Interviewer: The target is a GNAT family N-acetyltransferase from Nocardioidaceae.

Target sequence: MSTRLATGADLPTLASVLGEAFADYPWTRWTLPGDGRLARLTEIQGVYLAHAAAHGGRVWTTPELDAVAVLIPTSLPDPSPEVGERIVALHGDGWQRLVEHEVAIGPRRPEADWLLATVGVDPAQQGRGLGTTVLEAALADLGDARVLLETSSEANVRLYERLGFRVVEQVESAGPDVWIMLR

Starting nanobody, numbered sequentially: QVQLQESGGGLVQAGGSLRVSCAASGRTDGISAIAWFRQAPGKEREFLAAMSRTGNTNYGDSVRGRFTISRDYAKNSVDLQLDGLRPEDTAVYYCAALQLRASNGFFSFRLYWGQGTQVTVSS

Structure prediction before any mutation:
């Protein structure tokens, strides 16, 4: 199974893959209330992928564009205020939940060199090892660098443990529980 | 780095009103929103209200209808009007500047906190 870095032309398709992959994710259901949630989620993912790709993030995918893993340096520049206003608008009445999430999680984050920011697989293609394939590509050649992830999917904790991550903390909040993991 | 200064706290009788103000200085060009929180002794900080750069607002459920966030262009501040105060509103009131950040596959905010201003409501 081959992998490659995404091009700019790939990003809209990968945003759709991530939108579908996270449509039922507890965090997105909690933070994106209201109508048109899938379209808004897909646009948020497109903004995220574009920002990451432009600023030193690595977007790994397959030739068929059916899986994606994103690795960002913890030094990634913050988005512009204009992007901030767009993201607030896309969350509608849910944007305060982003603030509540950061209050709960921020003080508990360990230092790291990289964030394994997201992993998504086209729902129609699940069960074929594509998630593991793009994850292994993303984690290759990092040496002793510390890699951090945060997940609200208890099911995925075991997958990440097989890849060398350990749970640092499980954080309870007003929203979904979050597992902070470090490799 | 942005710096925040709260003001306007004090002692007030139950049923009374206060206005707390948050003035931002320093590097403000990356700030997406200003939010107000409070923290009573022995409790976690509680979200009260937030206002984005373009005036989009959001309120916590416990204070909806009693507290009002607004921008004061003359003072260049984001204010929280506290009406109908009760003894249980006694807390340190904090403002926070919010700067969007890329995080766990989604966006979140960096929070920069002020020092806080004490509000005490007597019966």

Designer: All structures and binding outcomes here are computed, with no experiment behind them.

Interviewer: In the binder's CDR3 loop, Leu100 and Phe107 both touch target Pro79 and Ile87, and Asn104 meets target Glu150. Would Leu100Arg/Asn104Asp/Phe107Tyr hold the target more firmly?

Designer: No, far less firmly, the prediction says. No reliable pose emerges, so I can only infer that charge suits neither the greasy patch nor the spot beside an acid.

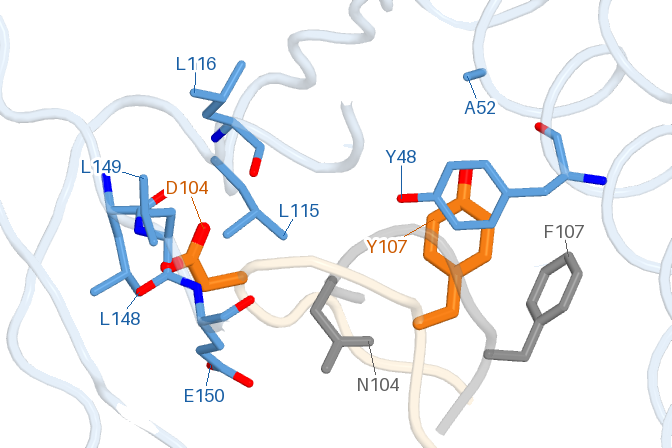
Asn104Asp/Phe107Tyr overlaid on the earlier pose near target Tyr48 and Glu150, with old side chains gray, new ones orange and target residues blue. In every panel, a dashed line is a polar contact in that particular model; some don't hold up in repeat predictions, and the text doesn't count them.

Interviewer: Binder Ser32 grazes target Gly84, Asn58 hydrogen-bonds to target Asp93's backbone, and Leu100 covers target Val83 and Ile87. Up, down or flat for Ser32Phe/Asn58His/Leu100Thr?

Designer: Flat, as modelled. Phe32 lies against target Gly84, Glu85 and Val88, but His58 loses the bond and Thr100 loses both those contacts. Gains and losses may cancel.

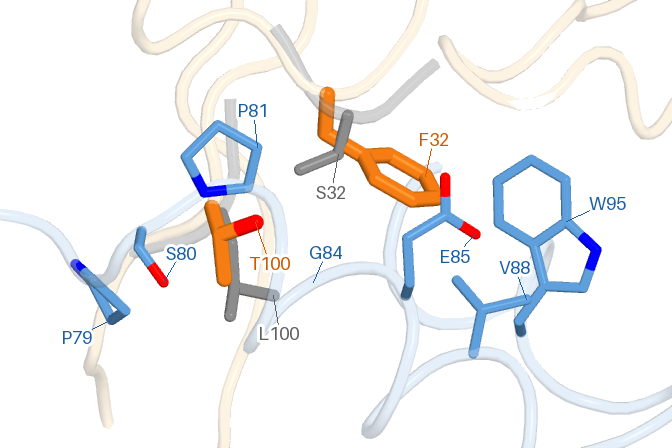
Leu100Thr and Ser32Phe near target Pro79, Gly84 and Val88.

Interviewer: Binder Asn104 rests on target Glu150. Which way does binding move with Asn104Ala?

Designer: Predicted binding stays level. Alanine still reaches Glu150, suggesting the amide is dispensable.

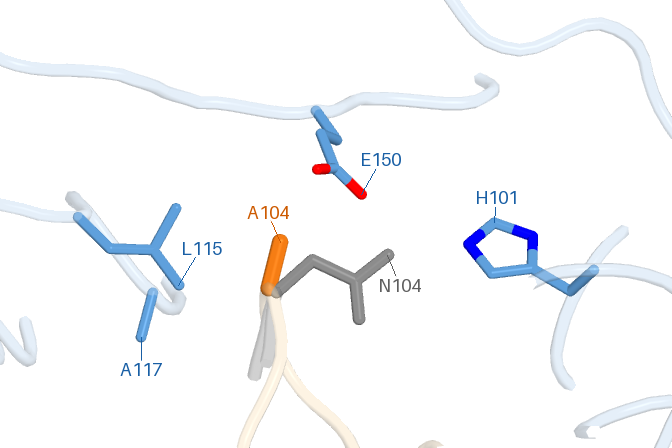
Asn104Ala beside target Leu115 and Glu150.

Interviewer: Binder Asn56 touches target Val88, Asn104 target Glu150, and Phe106 target Phe22, Tyr25, Trp27 and Thr28. Would Asn56Val/Asn104Met/Phe106Gln grip more firmly?

Designer: No, the expected grip is similar. Val56 loses steady contact, Met104 adds target Leu115 and Leu149, and Gln106 hydrogen-bonds to target Trp27. The lost ring may be worth less than its contacts suggest.

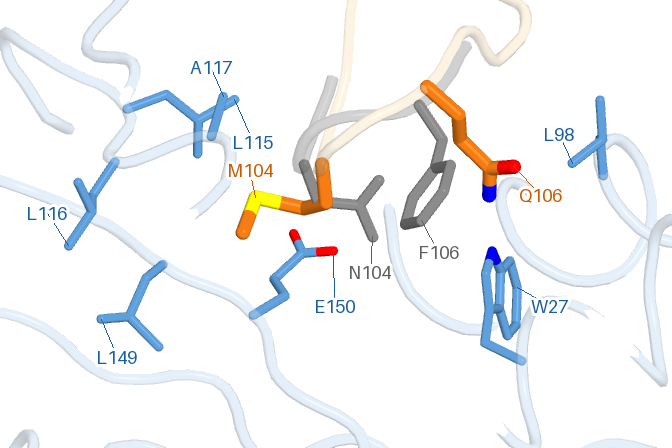
Phe106Gln and Asn104Met with target Trp27, Leu115 and Leu149.

Interviewer: Binder Arg53 meets target Pro81 and Glu85, Ala102 target Tyr48, and Phe109 target Trp95, Leu98 and Val99. Up, down or flat for Arg53Asn/Ala102Trp/Phe109Arg?

Designer: Sharply down in the prediction, with no trustworthy pose. Tryptophan may be too large, or arginine may put charge against a nonpolar helix face.

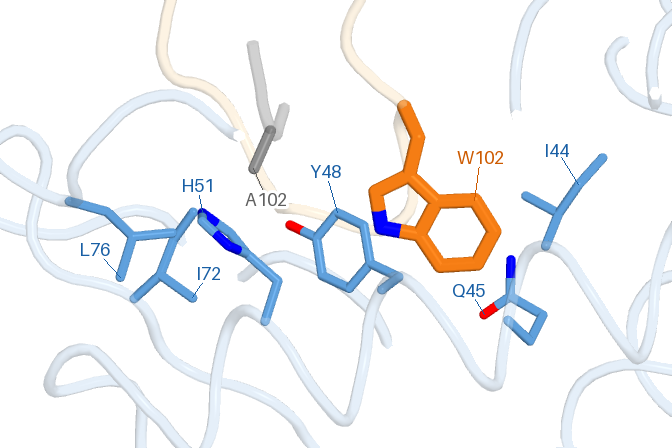
Ala102Trp overlaid on the earlier pose, near target Tyr48, His51 and Ile72.

Interviewer: Binder Ser32 skims target Pro81, Ala33 touches target Trp95, and Phe107 nestles among target Ile44, Val47, Tyr48 and Ile87. Where does Ser32Arg/Ala33Ser/Phe107Thr take binding?

Designer: Far downward, as computed. The placement is too uncertain to read contacts, though threonine plausibly underfills the ring's hydrophobic pocket.

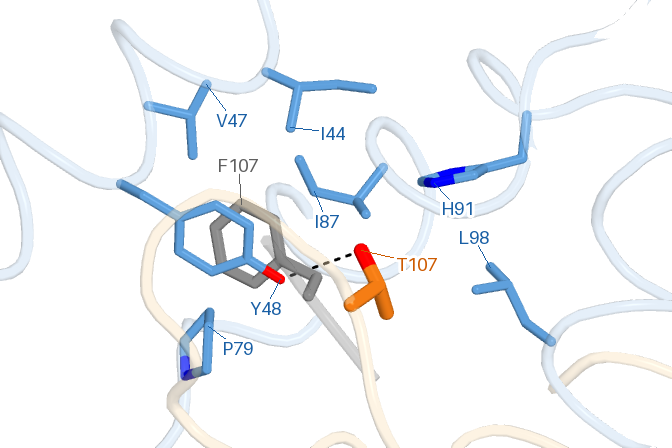
Phe107Thr among target Ile44, Val47, Tyr48 and Ile87.

Interviewer: Binder Ser103 hydrogen-bonds to target Tyr48 and Arg109, Gly105's backbone bonds to target Gln45 and Ala117, and Phe109 leans on target Trp95. Would Ser103Leu/Gly105Tyr/Phe109Val hold more firmly?

Designer: No, the modelled hold is much weaker. Tyr105 keeps its backbone bonds and adds target Tyr25, but Leu103 loses both bonds and Val109 leaves target Trp95 and Leu98. Those losses may dominate.

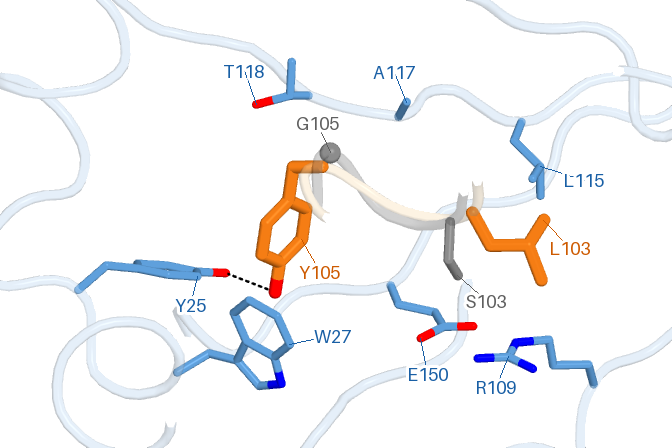
Gly105Tyr and Ser103Leu near target Tyr25, Leu115 and Ala117.

Interviewer: Binder Thr54 touches target Glu85, Asn104 target Glu150, and Arg101 forms a salt bridge with target Glu102 near target Arg109. Up, down or flat for Thr54Ile/Arg101Met/Asn104Gln?

Designer: Flat by prediction, so the start remains the running best. Each new residue touches the same glutamate. Methionine removes both an attraction and a repulsion, perhaps an even trade.

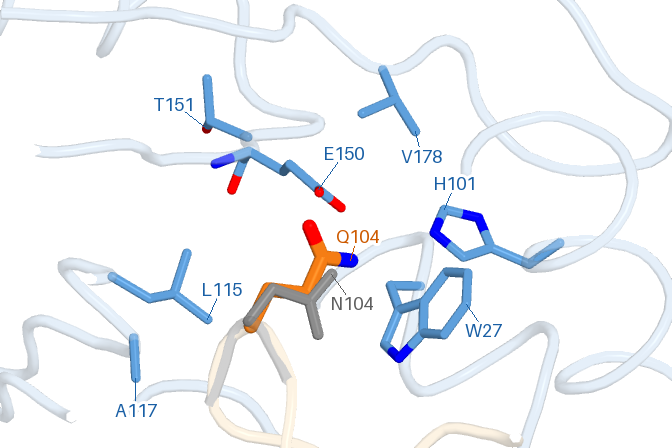
Asn104Gln near target Leu115 and Glu150.

Interviewer: Binder Phe106 lies against target Phe22, Tyr25, Trp27 and Thr28. Which way does binding move with Phe106Gly?

Designer: Upward in the prediction, and this becomes the running best. Glycine merely brushes target Gln45 and Tyr48, so contacts don't explain the gain. Shedding the ring may relieve crowding or let the loop bend more easily.

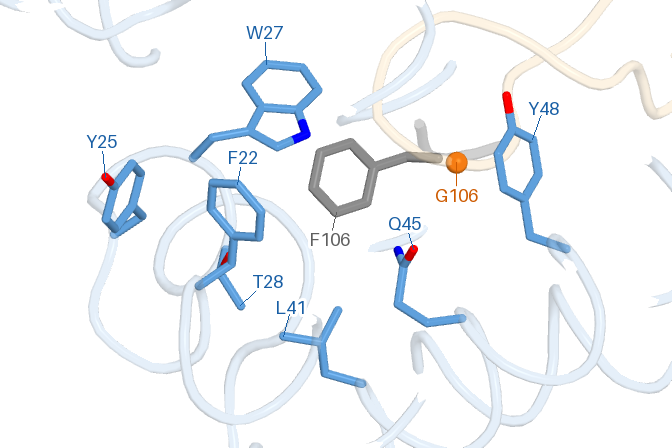
Phe106Gly beside target Phe22, Tyr25 and Trp27.

Interviewer: Binder Asp29 grazes target Pro81, Leu100 covers target Val83 and Ile87, and Gly106 brushes target Gln45. Would Asp29Leu/Leu100Phe/Gly106Tyr bind more firmly?

Designer: No, less firmly, as modelled. Leu29 finds no lasting partner, Phe100 loses target Val83, and Tyr106 hydrogen-bonds to target His101, Arg109 and Glu150. A ring at 106 may again cost more than it earns, though it isn't tested alone here.

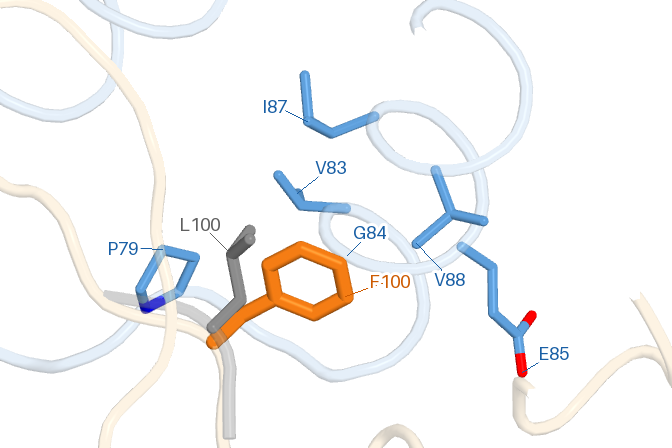
Leu100Phe near target Pro79, Val83 and Ile87.

Interviewer: Binder Gly30 skims target Pro81, Phe107 fills the pocket at target Ile44 and Tyr48, and Phe109 touches target Val88, Trp95, Leu98 and Val99. Up, down or flat for Gly30Thr/Phe107His/Phe109Tyr?

Designer: Predicted binding goes down. Thr30 changes little, His107 leaves the pocket for target Trp27 and Leu98, and Tyr109 gains hydrogen bonds but packs against only target Trp95. Polar rings probably suit these greasy sites less well.

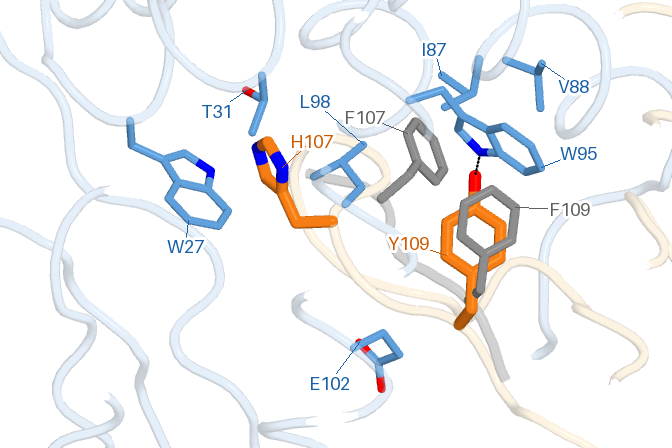
Phe107His and Phe109Tyr with target Trp27, Trp95 and Leu98.

Interviewer: Binder Asn104 now touches target Leu149 and Glu150. Where does Asn104Ser move binding?

Designer: Nowhere, as computed, so it isn't kept. Serine retains only Glu150, and the position again looks tolerant.

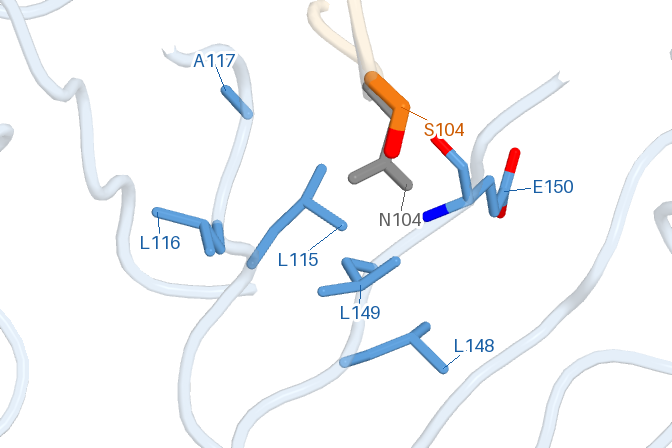
Asn104Ser beside target Leu149 and Glu150.

Interviewer: Binder Ala50 touches target Trp95, Ala102 target Tyr48, and Arg110 pairs with target Asp78. Would Ala50Val/Ala102Ile/Arg110Gln hold more firmly?

Designer: No, the predicted hold weakens. Val50 keeps its partner and Ile102 adds target His51 and Ile72, but Gln110 gives up the salt bridge, which may outweigh the extra packing.

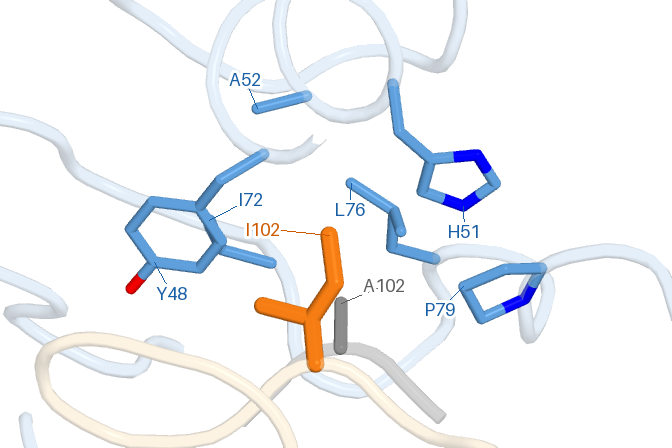
Ala102Ile near target Tyr48, His51 and Ile72.

Interviewer: Binder Asn58 hydrogen-bonds to target Asp93 and Gln96, Arg101 pairs with target Glu102, and Ser103's backbone bonds to target Tyr48. Up, down or flat for Asn58His/Arg101His/Ser103Val?

Designer: Down, as modelled. His58 bonds to target Gly92's backbone instead, His101 loses the salt bridge, and Val103 keeps its bond. Met101 also lacks that bridge in a flat step but still touches Glu102, so losing contact altogether may matter.

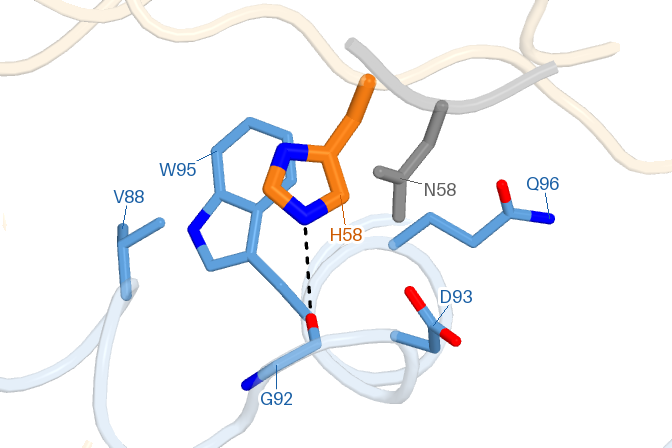
Asn58His near target Gly92, Asp93 and Trp95.

Interviewer: In the binder's CDR2, Ser52 and Asn56 only graze target Trp95, while CDR3's Ala102 touches target Tyr48. Which way does Ser52Thr/Asn56Arg/Ala102Leu move binding?

Designer: Upward by prediction, and all three join the running best. Thr52 hydrogen-bonds to target Glu85, Arg56 reaches target Ala89, and Leu102 spreads across target Tyr48, His51, Ala52, Leu76 and Pro79. Leucine plausibly fills space alanine leaves empty, but the CDR2 mutations may contribute too.

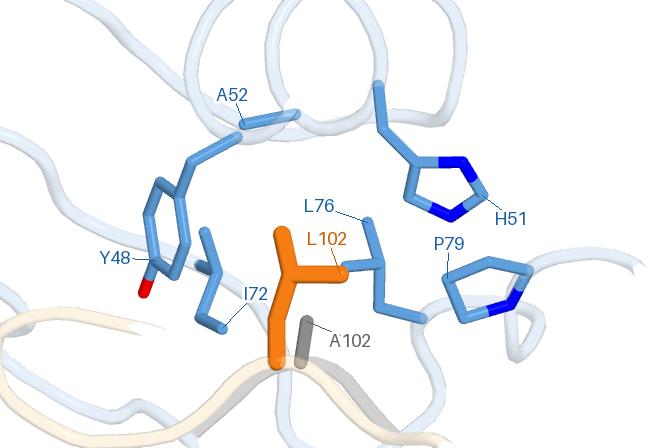
Ala102Leu among target Tyr48, His51, Ala52 and Leu76.

Interviewer: Binder Ser32 skims target Gly84, Asn104 touches target Glu150, and Leu111 target Glu102. Would Ser32Thr/Asn104Ser/Leu111Ile grip more firmly?

Designer: Yes, the computed grip is firmer, making this the running best. Thr32 settles on target Gly84, Ser104 hydrogen-bonds to the backbones of target Leu116 and Glu150, and Ile111 adds target Val103. Asn104Ser alone is flat in an earlier design, so the gain may need the other mutations or the changed surroundings.

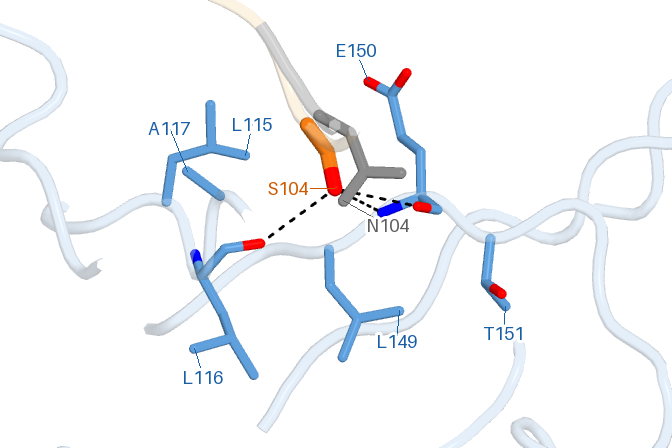
Asn104Ser with target Leu115, Leu116 and Glu150.

Interviewer: Binder Ser103 bonds to target Tyr48 through its backbone. Up, down or flat for Ser103Tyr?

Designer: Flat in the prediction. Tyrosine keeps the bond and adds target Arg109, Leu115 and Glu150, but neighbouring binder residues lose contacts, perhaps offsetting that.

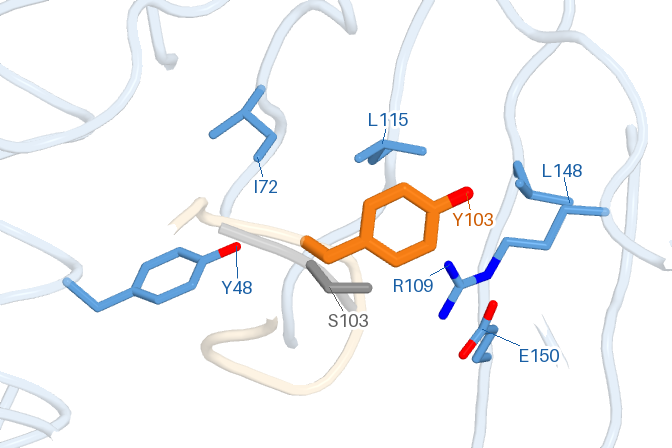
Ser103Tyr near target Tyr48, Arg109 and Leu115.

Interviewer: Binder Ser103 bonds to target Tyr48, Ser104 to target Leu116 and Glu150, and Ser108 to target Glu102. Where does Ser103Met/Ser104Val/Ser108Lys take binding?

Designer: Expected binding stays level, so the running best stands. Met103 keeps its backbone bond, Val104 trades hydrogen bonds for packing, and Lys108 pairs with target Glu150 but approaches positive target Arg109. These exchanges probably balance.

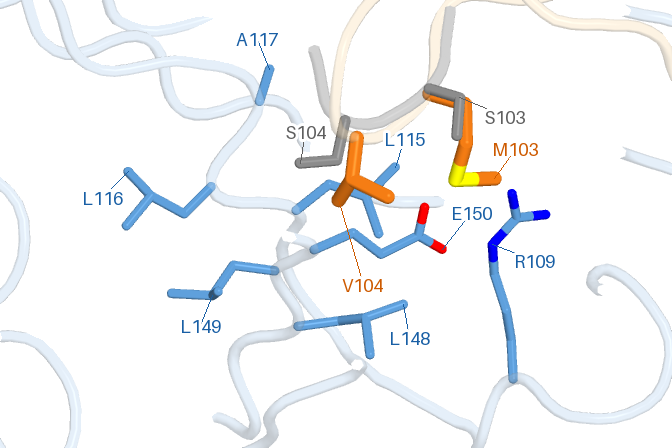
Ser104Val and Ser103Met near target Arg109, Leu115 and Leu149.

Interviewer: Which design is best overall?

Designer: The one carrying Ser32Thr/Ser52Thr/Asn56Arg/Ala102Leu/Asn104Ser/Phe106Gly/Leu111Ile. It has a confidently modelled interface and is predicted to bind far better than the start.

Final sequence: QVQLQESGGGLVQAGGSLRVSCAASGRTDGITAIAWFRQAPGKEREFLAAMTRTGRTNYGDSVRGRFTISRDYAKNSVDLQLDGLRPEDTAVYYCAALQLRLSSGGFSFRIYWGQGTQVTVSS

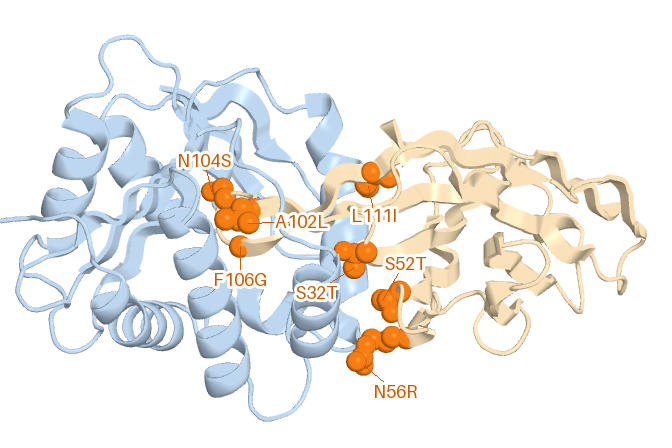
The final complex, with the target pale blue, the binder pale orange and side chains that differ from the start as orange spheres.

Interviewer: What does this target want from a binder?

Designer: The predictions favor nonpolar anchors in CDR3: Leu100 against target Val83 and Ile87, Leu102 beside target Tyr48 and His51, Phe107 by target Ile44 and Val47, and Phe109 on target Trp95, Leu98 and Val99. They also favor glycine at binder 106, the only gain traced to a single mutation.

Around that core, the favored design offers Thr52 and Thr54 to target Glu85, Arg110 to target Asp78, and backbone bonds from Ser103 and Gly105 to target Tyr48 and Ala117. Binder 104 accepts varied uncharged side chains.

The predictions discourage charge at binder 100, smaller or more polar replacements at 107 and 109, a ring at 106, and removing Arg110, though most of that evidence comes from grouped mutations. Extra contacts alone don't ensure better predicted binding.